# Fitting a minibinder to a helix, loop and strand of AaxB

This site on the bacterial pyruvoyl-dependent arginine decarboxylase AaxB poses a mixed chemical problem. Nonpolar side chains lie among charged ones, beside a loop with exposed backbone groups, and a binder that covers them must offset the cost of stripping water from the polar atoms. All structures and binding effects described here are computed, not measured.

The target sequence, which may be one domain of the protein: MLPTPKSYTLVAAAAEGEKELTAFDRALLLAGIGNVNLVRVSSILPPGAEYREKLNIPPGSLVPIAYGSLSSTEPGALIAAAVAVGVGPDAGSFGVIMEFSGFCSQEEAEREVREMVIEAFRYREMPLKEIKVVGVEHRVVRCGCVFAAVPLWY

The starting 90-residue minibinder: EENLTIKDLFDKLSDHPDKTVYIWYDAKDKDGDKVAYQLLYKNGKLYLSRIDKDGVSMSMGDSDGSSSSDVTIDNDVLKALLKIIKEKLQ

Structure prediction before any mutation:
Amino acid sequence: MLPTPKSYTLVAAAAEGEKELTAFDRALLLAGIGNVNLVRVSSILPPGAEYREKLNIPPGSLVPIAYGSLSSTEPGALIAAAVAVGVGPDAGSFGVIMEFSGFCSQEEAEREVREMVIEAFRYREMPLKEIKVVGVEHRVVRCGCVFAAVPLWY
Amino acid sequence: EENLTIKDLFDKLSDHPDKTVYIWYDAKDKDGDKVAYQLLYKNGKLYLSRIDKDGVSMSMGDSDGSSSSDVTIDNDVLKALLKIIKEKLQ
């Protein structure tokens, strides 16, 4: 049974690699979470989770994380990924995490994911106080990957 | 008609402390850009958020007399919100 995380951050990075998986691995390294295992969660920020600019995660840890990612081998393609976290006024309430990736600019990806958070709060009829957004874009050279994520930690 | 404040919305809602009222109101600013207003009244507390392309700002109030700072919202929006509140409280 996984304990409920108490902290989170937002990261994004892009990389080239020789293959899609190694481009992804390198993007994780540049995002500061390349030496851990990702355990994907969907859209809910745990109640009371506090934002931190950096998480101190031991190598080899299992990290609960929401992320968007896209790889492409099409030279010249513009790819982007973004994540957003929406929170309300009650710090003890849960928040919402959204991710987006696509063949678009960073600005477009960030706009998409921001709108997704707004929509999610509307459907839940939850008061929205703040949205944090992080994204990245990359113009593919040979094999590129964009990655954006909300890692959670204890 | 008259210049409304967020306090006028809260005063109307506070007559009904056991009700929950939720309003999503889509608008445009003077430049034509999208602006949304979200109002939630629940458990005697009022949350009013203005959401635009640059961010989110929120005003809060409750029955204990605590409130956020005086945030000025367009009077036309306040009038529209008050009208919807009255309809939902019927």

The binder lays a four-stranded sheet against a target helix carrying Arg114, Ile118, Phe121 and Arg122, a loop from Glu125 to Leu128, and a strand from Lys129 to Ile131. Target Pro89 lies on a neighbouring loop. Each round alters the template, meaning the best design so far, and is compared with it.

## The target helix and the turn into the loop

In round 1, the binder bearing G55D is predicted to outperform the template. Gly55, on binder strand 4, only grazes target Arg114, whereas Asp55 makes a backbone hydrogen bond to it. Aspartate may steady the local backbone, and its negative charge may also suit the nearby arginine. G55D enters the template.

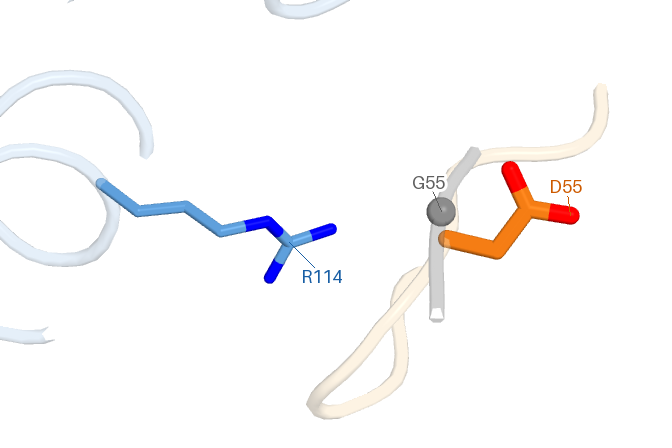
G55D beside target Arg114, with the old side chain in gray, the new one in orange and target residues in blue. Each close-up shows one of several predicted models, with close polar atoms joined by dashes; the discussion ignores those that don't recur across predictions.

In round 2, the Y22H/D54G variant is predicted to associate far less readily than the template. His22 on binder strand 1 rests against target Glu125, as tyrosine does, and binder loop position 54 stays marginal to the interface. Binder Ile51, however, loses its packing against target Leu128. Glycine may loosen the loop, but either change could be responsible. Both are dropped.

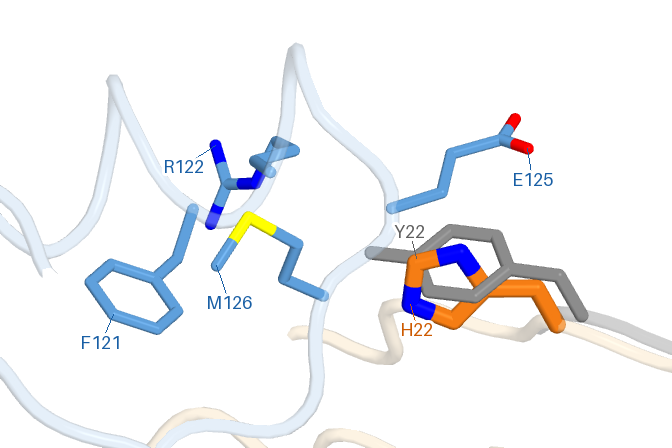
Y22H with target Phe121, Arg122, Glu125 and Met126.

The computed outcome for Y22H/K53W in round 3 is a large loss against the template, which is kept. There, binder Tyr22 meets target Glu125, and loop residue Lys53 makes a backbone hydrogen bond to target Arg114. The variant cannot be placed reliably, so its contacts are unknown. Y22H is common to both losses, which casts suspicion on it without isolating it.

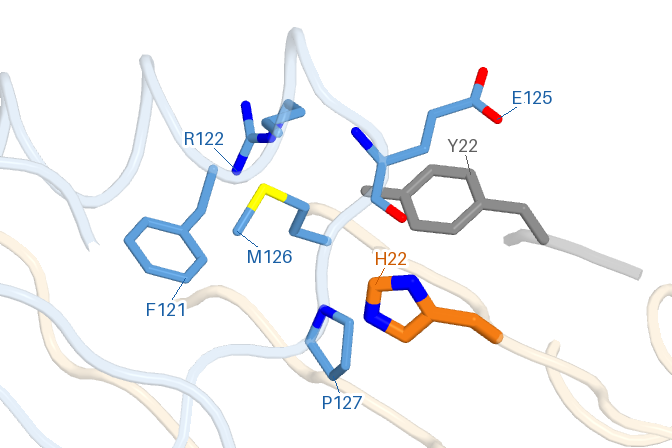
Y22H near target Phe121, Arg122 and Glu125 to Pro127.

## The middle of the binder's sheet

Round 4 brings A36I/Q38M, on strand 2, and this binder is expected to do better than the template. Gln38 hydrogen-bonds to the backbone of target Met126 and Leu128. Met38 gives up those bonds, keeps contact with target Pro127 and adds Ile118 and Phe121, while binder Ile36 comes just within reach of Ile118. A more nonpolar surface plausibly suits this patch, though the credit cannot be divided. Both changes carry forward.

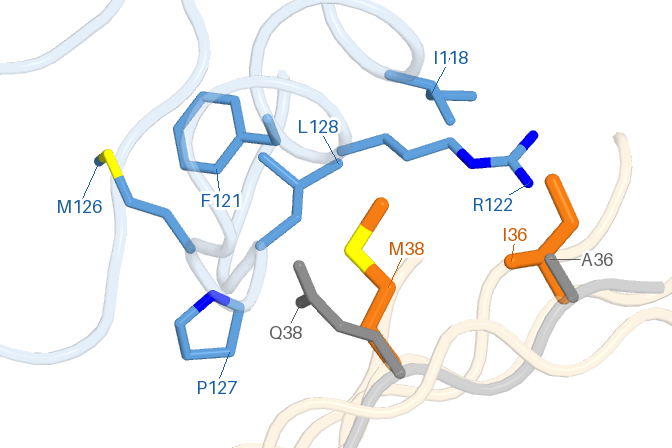
A36I/Q38M facing target Ile118, Phe121 and Met126 to Leu128.

The L40I/I51N variant of round 5 is modelled as binding much less readily than the template and is discarded. Before the changes, Leu40 on strand 2 covers target Pro127, and Ile51 on strand 3 covers target Ile118 and Leu128. Afterwards, no dependable bound arrangement emerges. Polar asparagine may be a poor partner for those hydrocarbon side chains, and the shifted branch at position 40 could also matter.

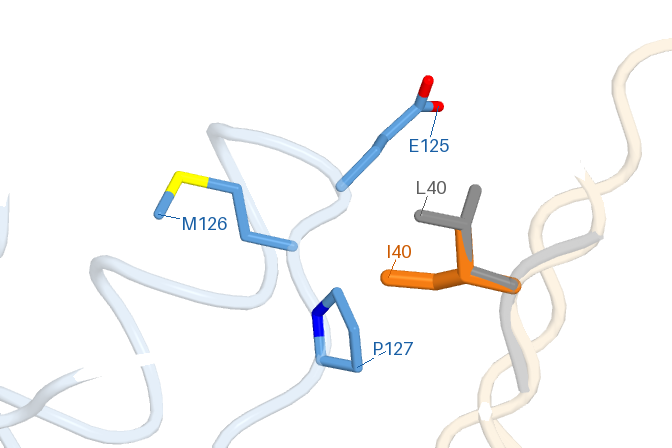
L40I laid onto the earlier design's pose, beside target Glu125, Met126 and Pro127.

For S49Y/I51V in round 6, the prediction is a heavy loss, so the template stands. Ser49 on strand 3 hydrogen-bonds to the backbone of target Leu128. Tyrosine is probably too long to reproduce that bond, and valine shortens the side chain facing target Ile118. With no trustworthy model of the variant's complex, both explanations remain inferences.

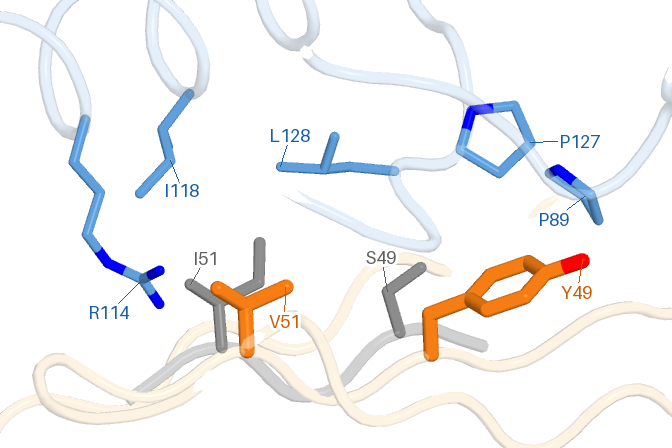
S49Y/I51V with target Pro89, Arg114, Ile118, Pro127 and Leu128.

In round 7, the binder bearing I36S is predicted to underperform the template. Serine loses the light contact with target Ile118, and new packing between binder Met58 and target Leu128 does not compensate. This lone change suggests that Ile36 contributes despite its slight contact, perhaps by supporting the strand or extending the nonpolar surface. Ile36 stays.

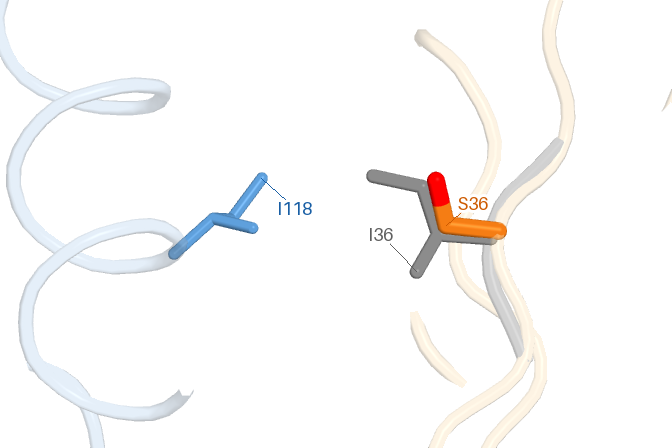
I36S opposite target Ile118.

## The target strand and the prolines

In round 8, the V56I/K79E variant is expected to associate about as readily as the template and is not adopted. On strand 4, Ile56 keeps valine's contacts with target Leu128, Lys129 and Ile131 and adds Glu130, while binder Met38 loses its packing against target Phe121 and Pro127. Position 79, on binder helix 2, has no stable target contact in either form. An added contact need not improve the whole interface.

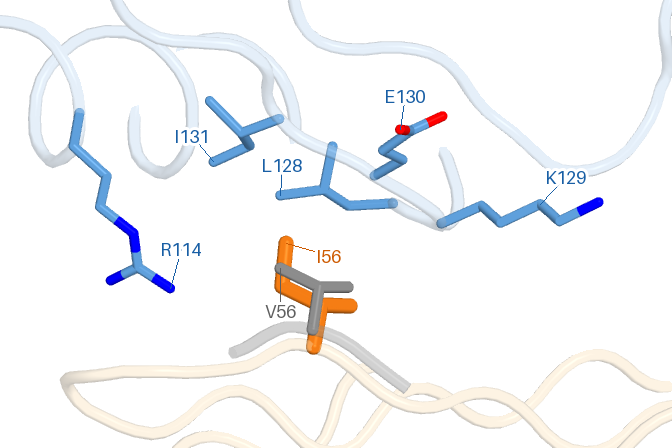
V56I with target Arg114 and Leu128 to Ile131.

Compared with the template, Y47H/I51A in round 9 gives a large predicted loss and is dropped. His47 on strand 3 still meets target Pro89 and Pro127. Ala51 only brushes target Ile118, where isoleucine packs against both Ile118 and Leu128, and binder Met38 shifts from target Phe121 to Leu128. Lost nonpolar bulk at position 51 would also fit rounds 5 and 6, although each includes another change.

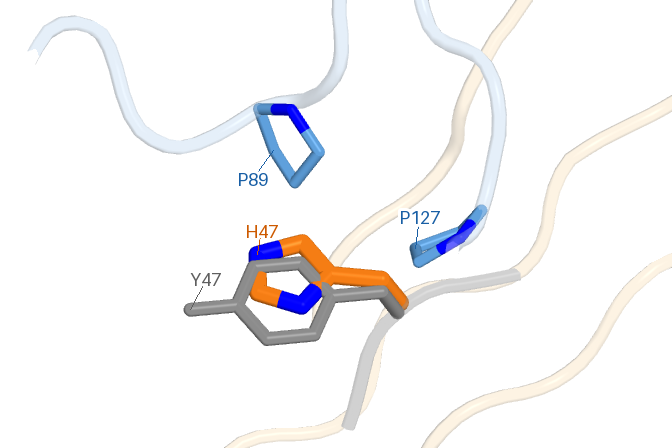
Y47H beside target Pro89 and Pro127.

The binder carrying M38F/S49A in round 10 is computed to fall far short of the template, which is retained. Phe38 keeps target Pro127 but loses Ile118 and Phe121, so the larger side chain reaches less of the site. Ala49 has no hydroxyl to bond with the backbone of target Leu128, and binder Ile51 stops packing against that residue too. Either change could account for the loss.

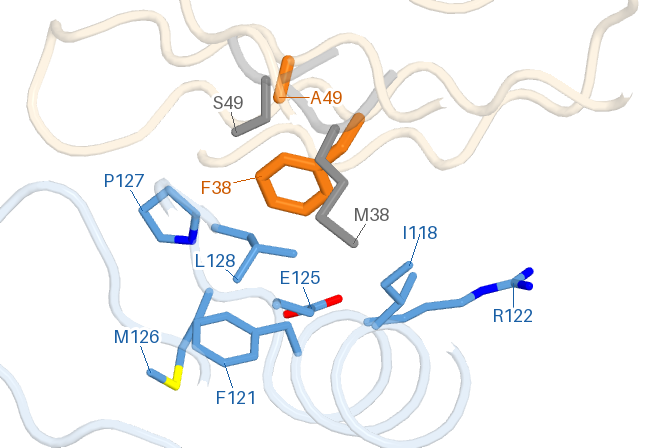
M38F/S49A with target Ile118, Phe121, Arg122 and Glu125 to Leu128.

In round 11, the M38Q/V56S variant is predicted to bind far less readily than the template and is set aside. Gln38 regains a bond to the backbone of target Leu128, but binder Ser49 loses its own. Ser56 abandons target Leu128, Lys129 and Ile131, and this lost cover is a plausible cause. A new salt bridge from binder Asp26 to target Arg122 does not rescue the pair.

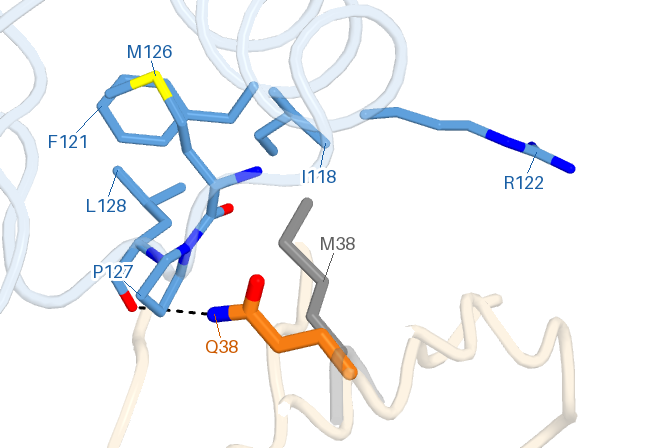
M38Q facing target Ile118, Phe121, Arg122 and Met126 to Leu128.

The modelled result for Y47F/K53I in round 12 is a steep loss against the template, and neither change is kept. Phe47 retains target Pro89 and Pro127. Lys53 only skims target Arg114 in this template, whereas Ile53 makes a backbone hydrogen bond to it and leans on target Arg111. These contacts do not explain the loss.

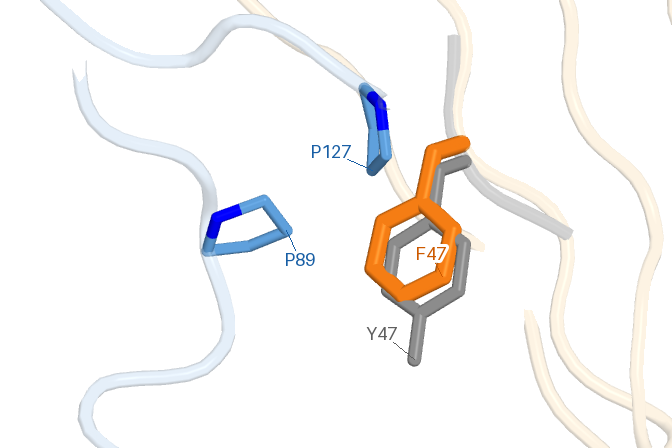
Y47F beside target Pro89 and Pro127.

## Strand 1 and the surrounding sheet

In round 13, the binder bearing Y22M/L40M is expected to perform worse than the template and is dropped. Met22 keeps target Glu125 and Met126, and Met40 keeps Pro127, but their neighbours rearrange. Binder Trp24 trades target Ile118 for Phe121, Met38 loses Phe121, and Tyr47 loses Pro127. Flexible methionines may support the surrounding packing less well, even though binder Asp26 gains a salt bridge to target Arg122.

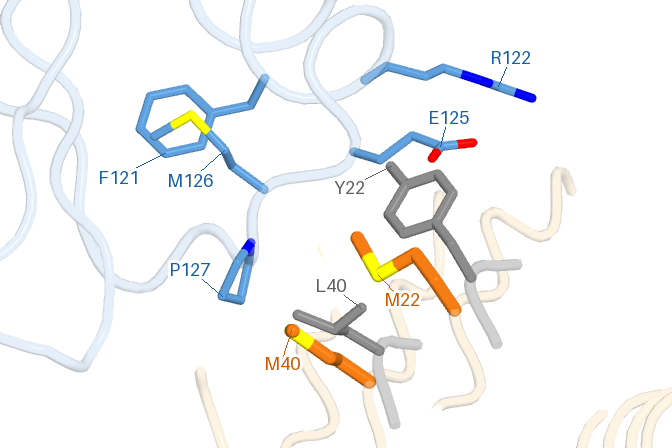
Y22M/L40M with target Phe121, Arg122 and Glu125 to Pro127.

The Y22R/D54W variant of round 14 is computed to associate much less readily than the template, which stays. Arg22 touches target Glu125 without forming a salt bridge and loses Met126. Trp54, like aspartate, hardly reaches target Arg114. Both changes make the binder more positive near an arginine-bearing helix, a possible cost that the contacts cannot confirm.

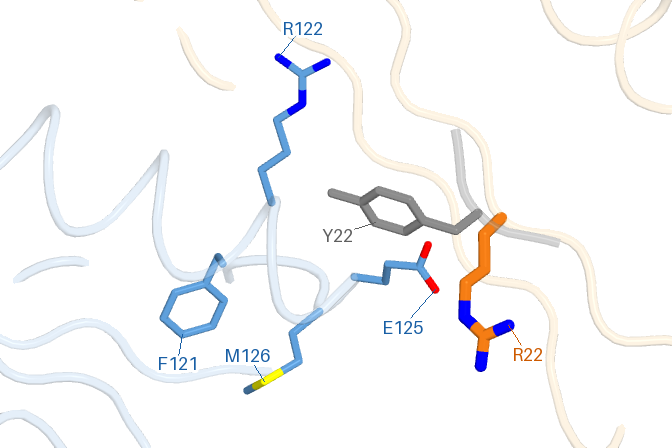
Y22R with target Phe121, Arg122, Glu125 and Met126.

For M38A/G61V in round 15, the predicted outcome against the template is a gain. Ala38 gives up target Ile118, Phe121 and Pro127, and position 61 on strand 4 has no lasting target contact before or after. Elsewhere, binder Lys53 gains a backbone hydrogen bond to target Arg114, while binder Met58 and Met60 pick up target Leu128 and Pro89, respectively. Alanine may let the sheet settle differently, or valine may stiffen its strand. Both changes enter the template.

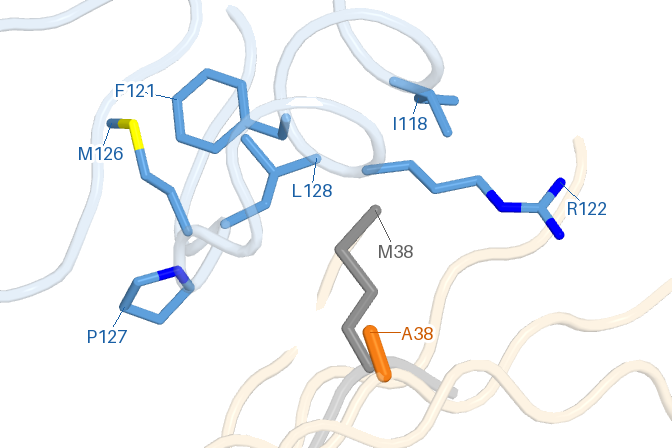
M38A facing target Ile118, Phe121, Arg122 and Met126 to Leu128.

In round 16, the binder with Y22L/D54V is predicted to lag far behind the template and is discarded. Leu22 still meets target Glu125, and Val54 remains at the fringe of target Arg114. However, binder Trp24, Met58 and Met60 lose target Ile118, Leu128 and Pro89, respectively. Tyr22, Asp54 or both may help to position the wider sheet.

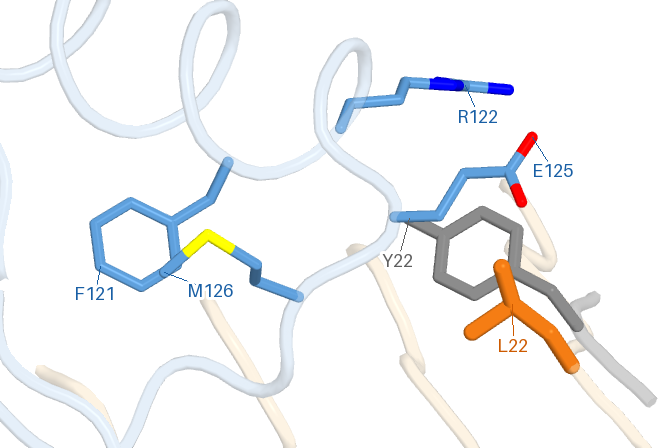
Y22L with target Phe121, Arg122, Glu125 and Met126.

In round 17, the F10Y/W24Y variant is modelled as binding about as readily as the template, which is kept. Tyr24 on strand 1 holds target Arg122 but loses Ile118, and binder Lys53 loses its bond to target Arg114. Position 10, on binder helix 1, makes no stable target contact either way. A smaller aromatic ring at position 24 seems tolerable in this pairing.

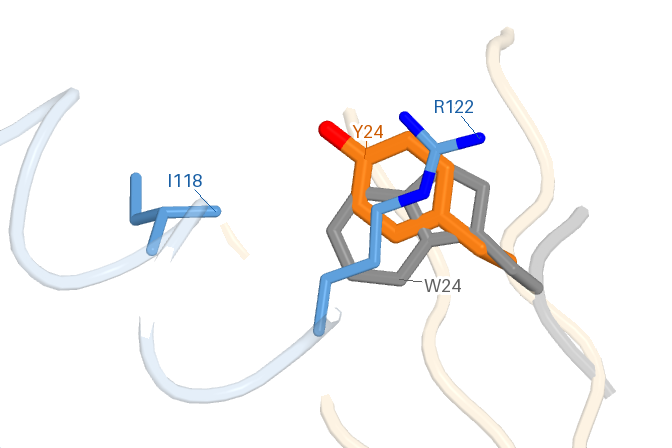
W24Y beside target Ile118 and Arg122.

The computed outcome for V56Y in round 18 is a large loss relative to the template. Val56 nestles against target Leu128, Lys129 and Ile131, whereas the tyrosine variant yields no reliable complex. Its ring is probably too large for this spot. A need for compact nonpolar bulk would also fit the earlier isoleucine and serine variants. Val56 stays.

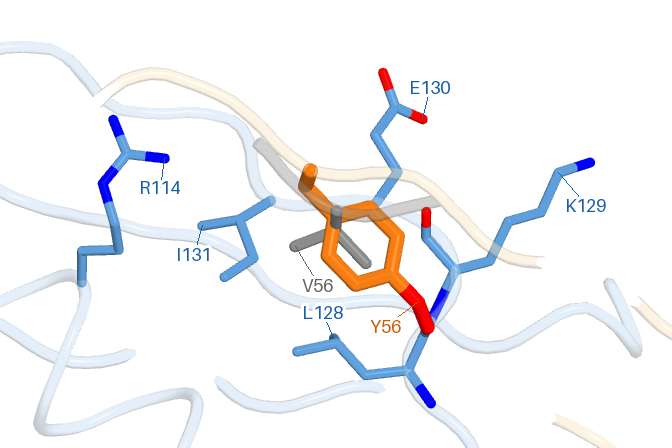
V56Y with target Arg114 and Leu128 to Ile131.

## The whole interface

The best design overall comes from round 15 and differs from the start by A36I/Q38A/G55D/G61V. It is predicted to bind far better than the starting design, with a confidently modelled interface.

Its sequence: EENLTIKDLFDKLSDHPDKTVYIWYDAKDKDGDKVIYALLYKNGKLYLSRIDKDDVSMSMVDSDGSSSSDVTIDNDVLKALLKIIKEKLQ

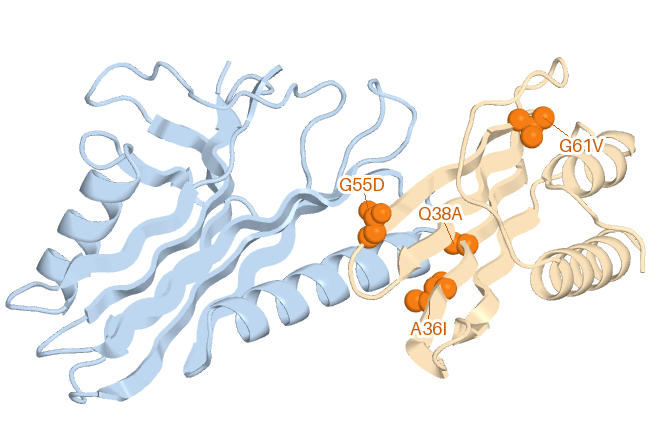
The final complex, with the target in pale blue, the binder in pale orange and side chains that differ from the start as orange spheres.

The predictions favor a sheet with closely fitted nonpolar side chains. Binder Ile51 covers target Ile118, and isoleucine is preferred to serine at nearby position 36. Position 56 suits valine or isoleucine against target Leu128, Lys129 and Ile131. Binder Leu40, Tyr47, Met58 and Met60 together cover target Pro89 and Pro127, while aromatic residues at binder positions 22 and 24 meet target Glu125 and Arg122. Position 38 can be small, at least alongside Val61.

The favored polar contacts involve backbone atoms. Binder Ser49 offers a small hydroxyl to the backbone of target Leu128, and binder Asp52, Lys53 and Asp55 make backbone hydrogen bonds to target Arg114.

The predictions argue most directly against tyrosine at binder position 56, serine at 36 and glycine at 55. On the weaker evidence of paired changes, they also favor leaving binder Tyr22, Leu40, Tyr47, Ser49, Ile51, Lys53 and Asp54 intact, even when a replacement appears to keep the same contacts.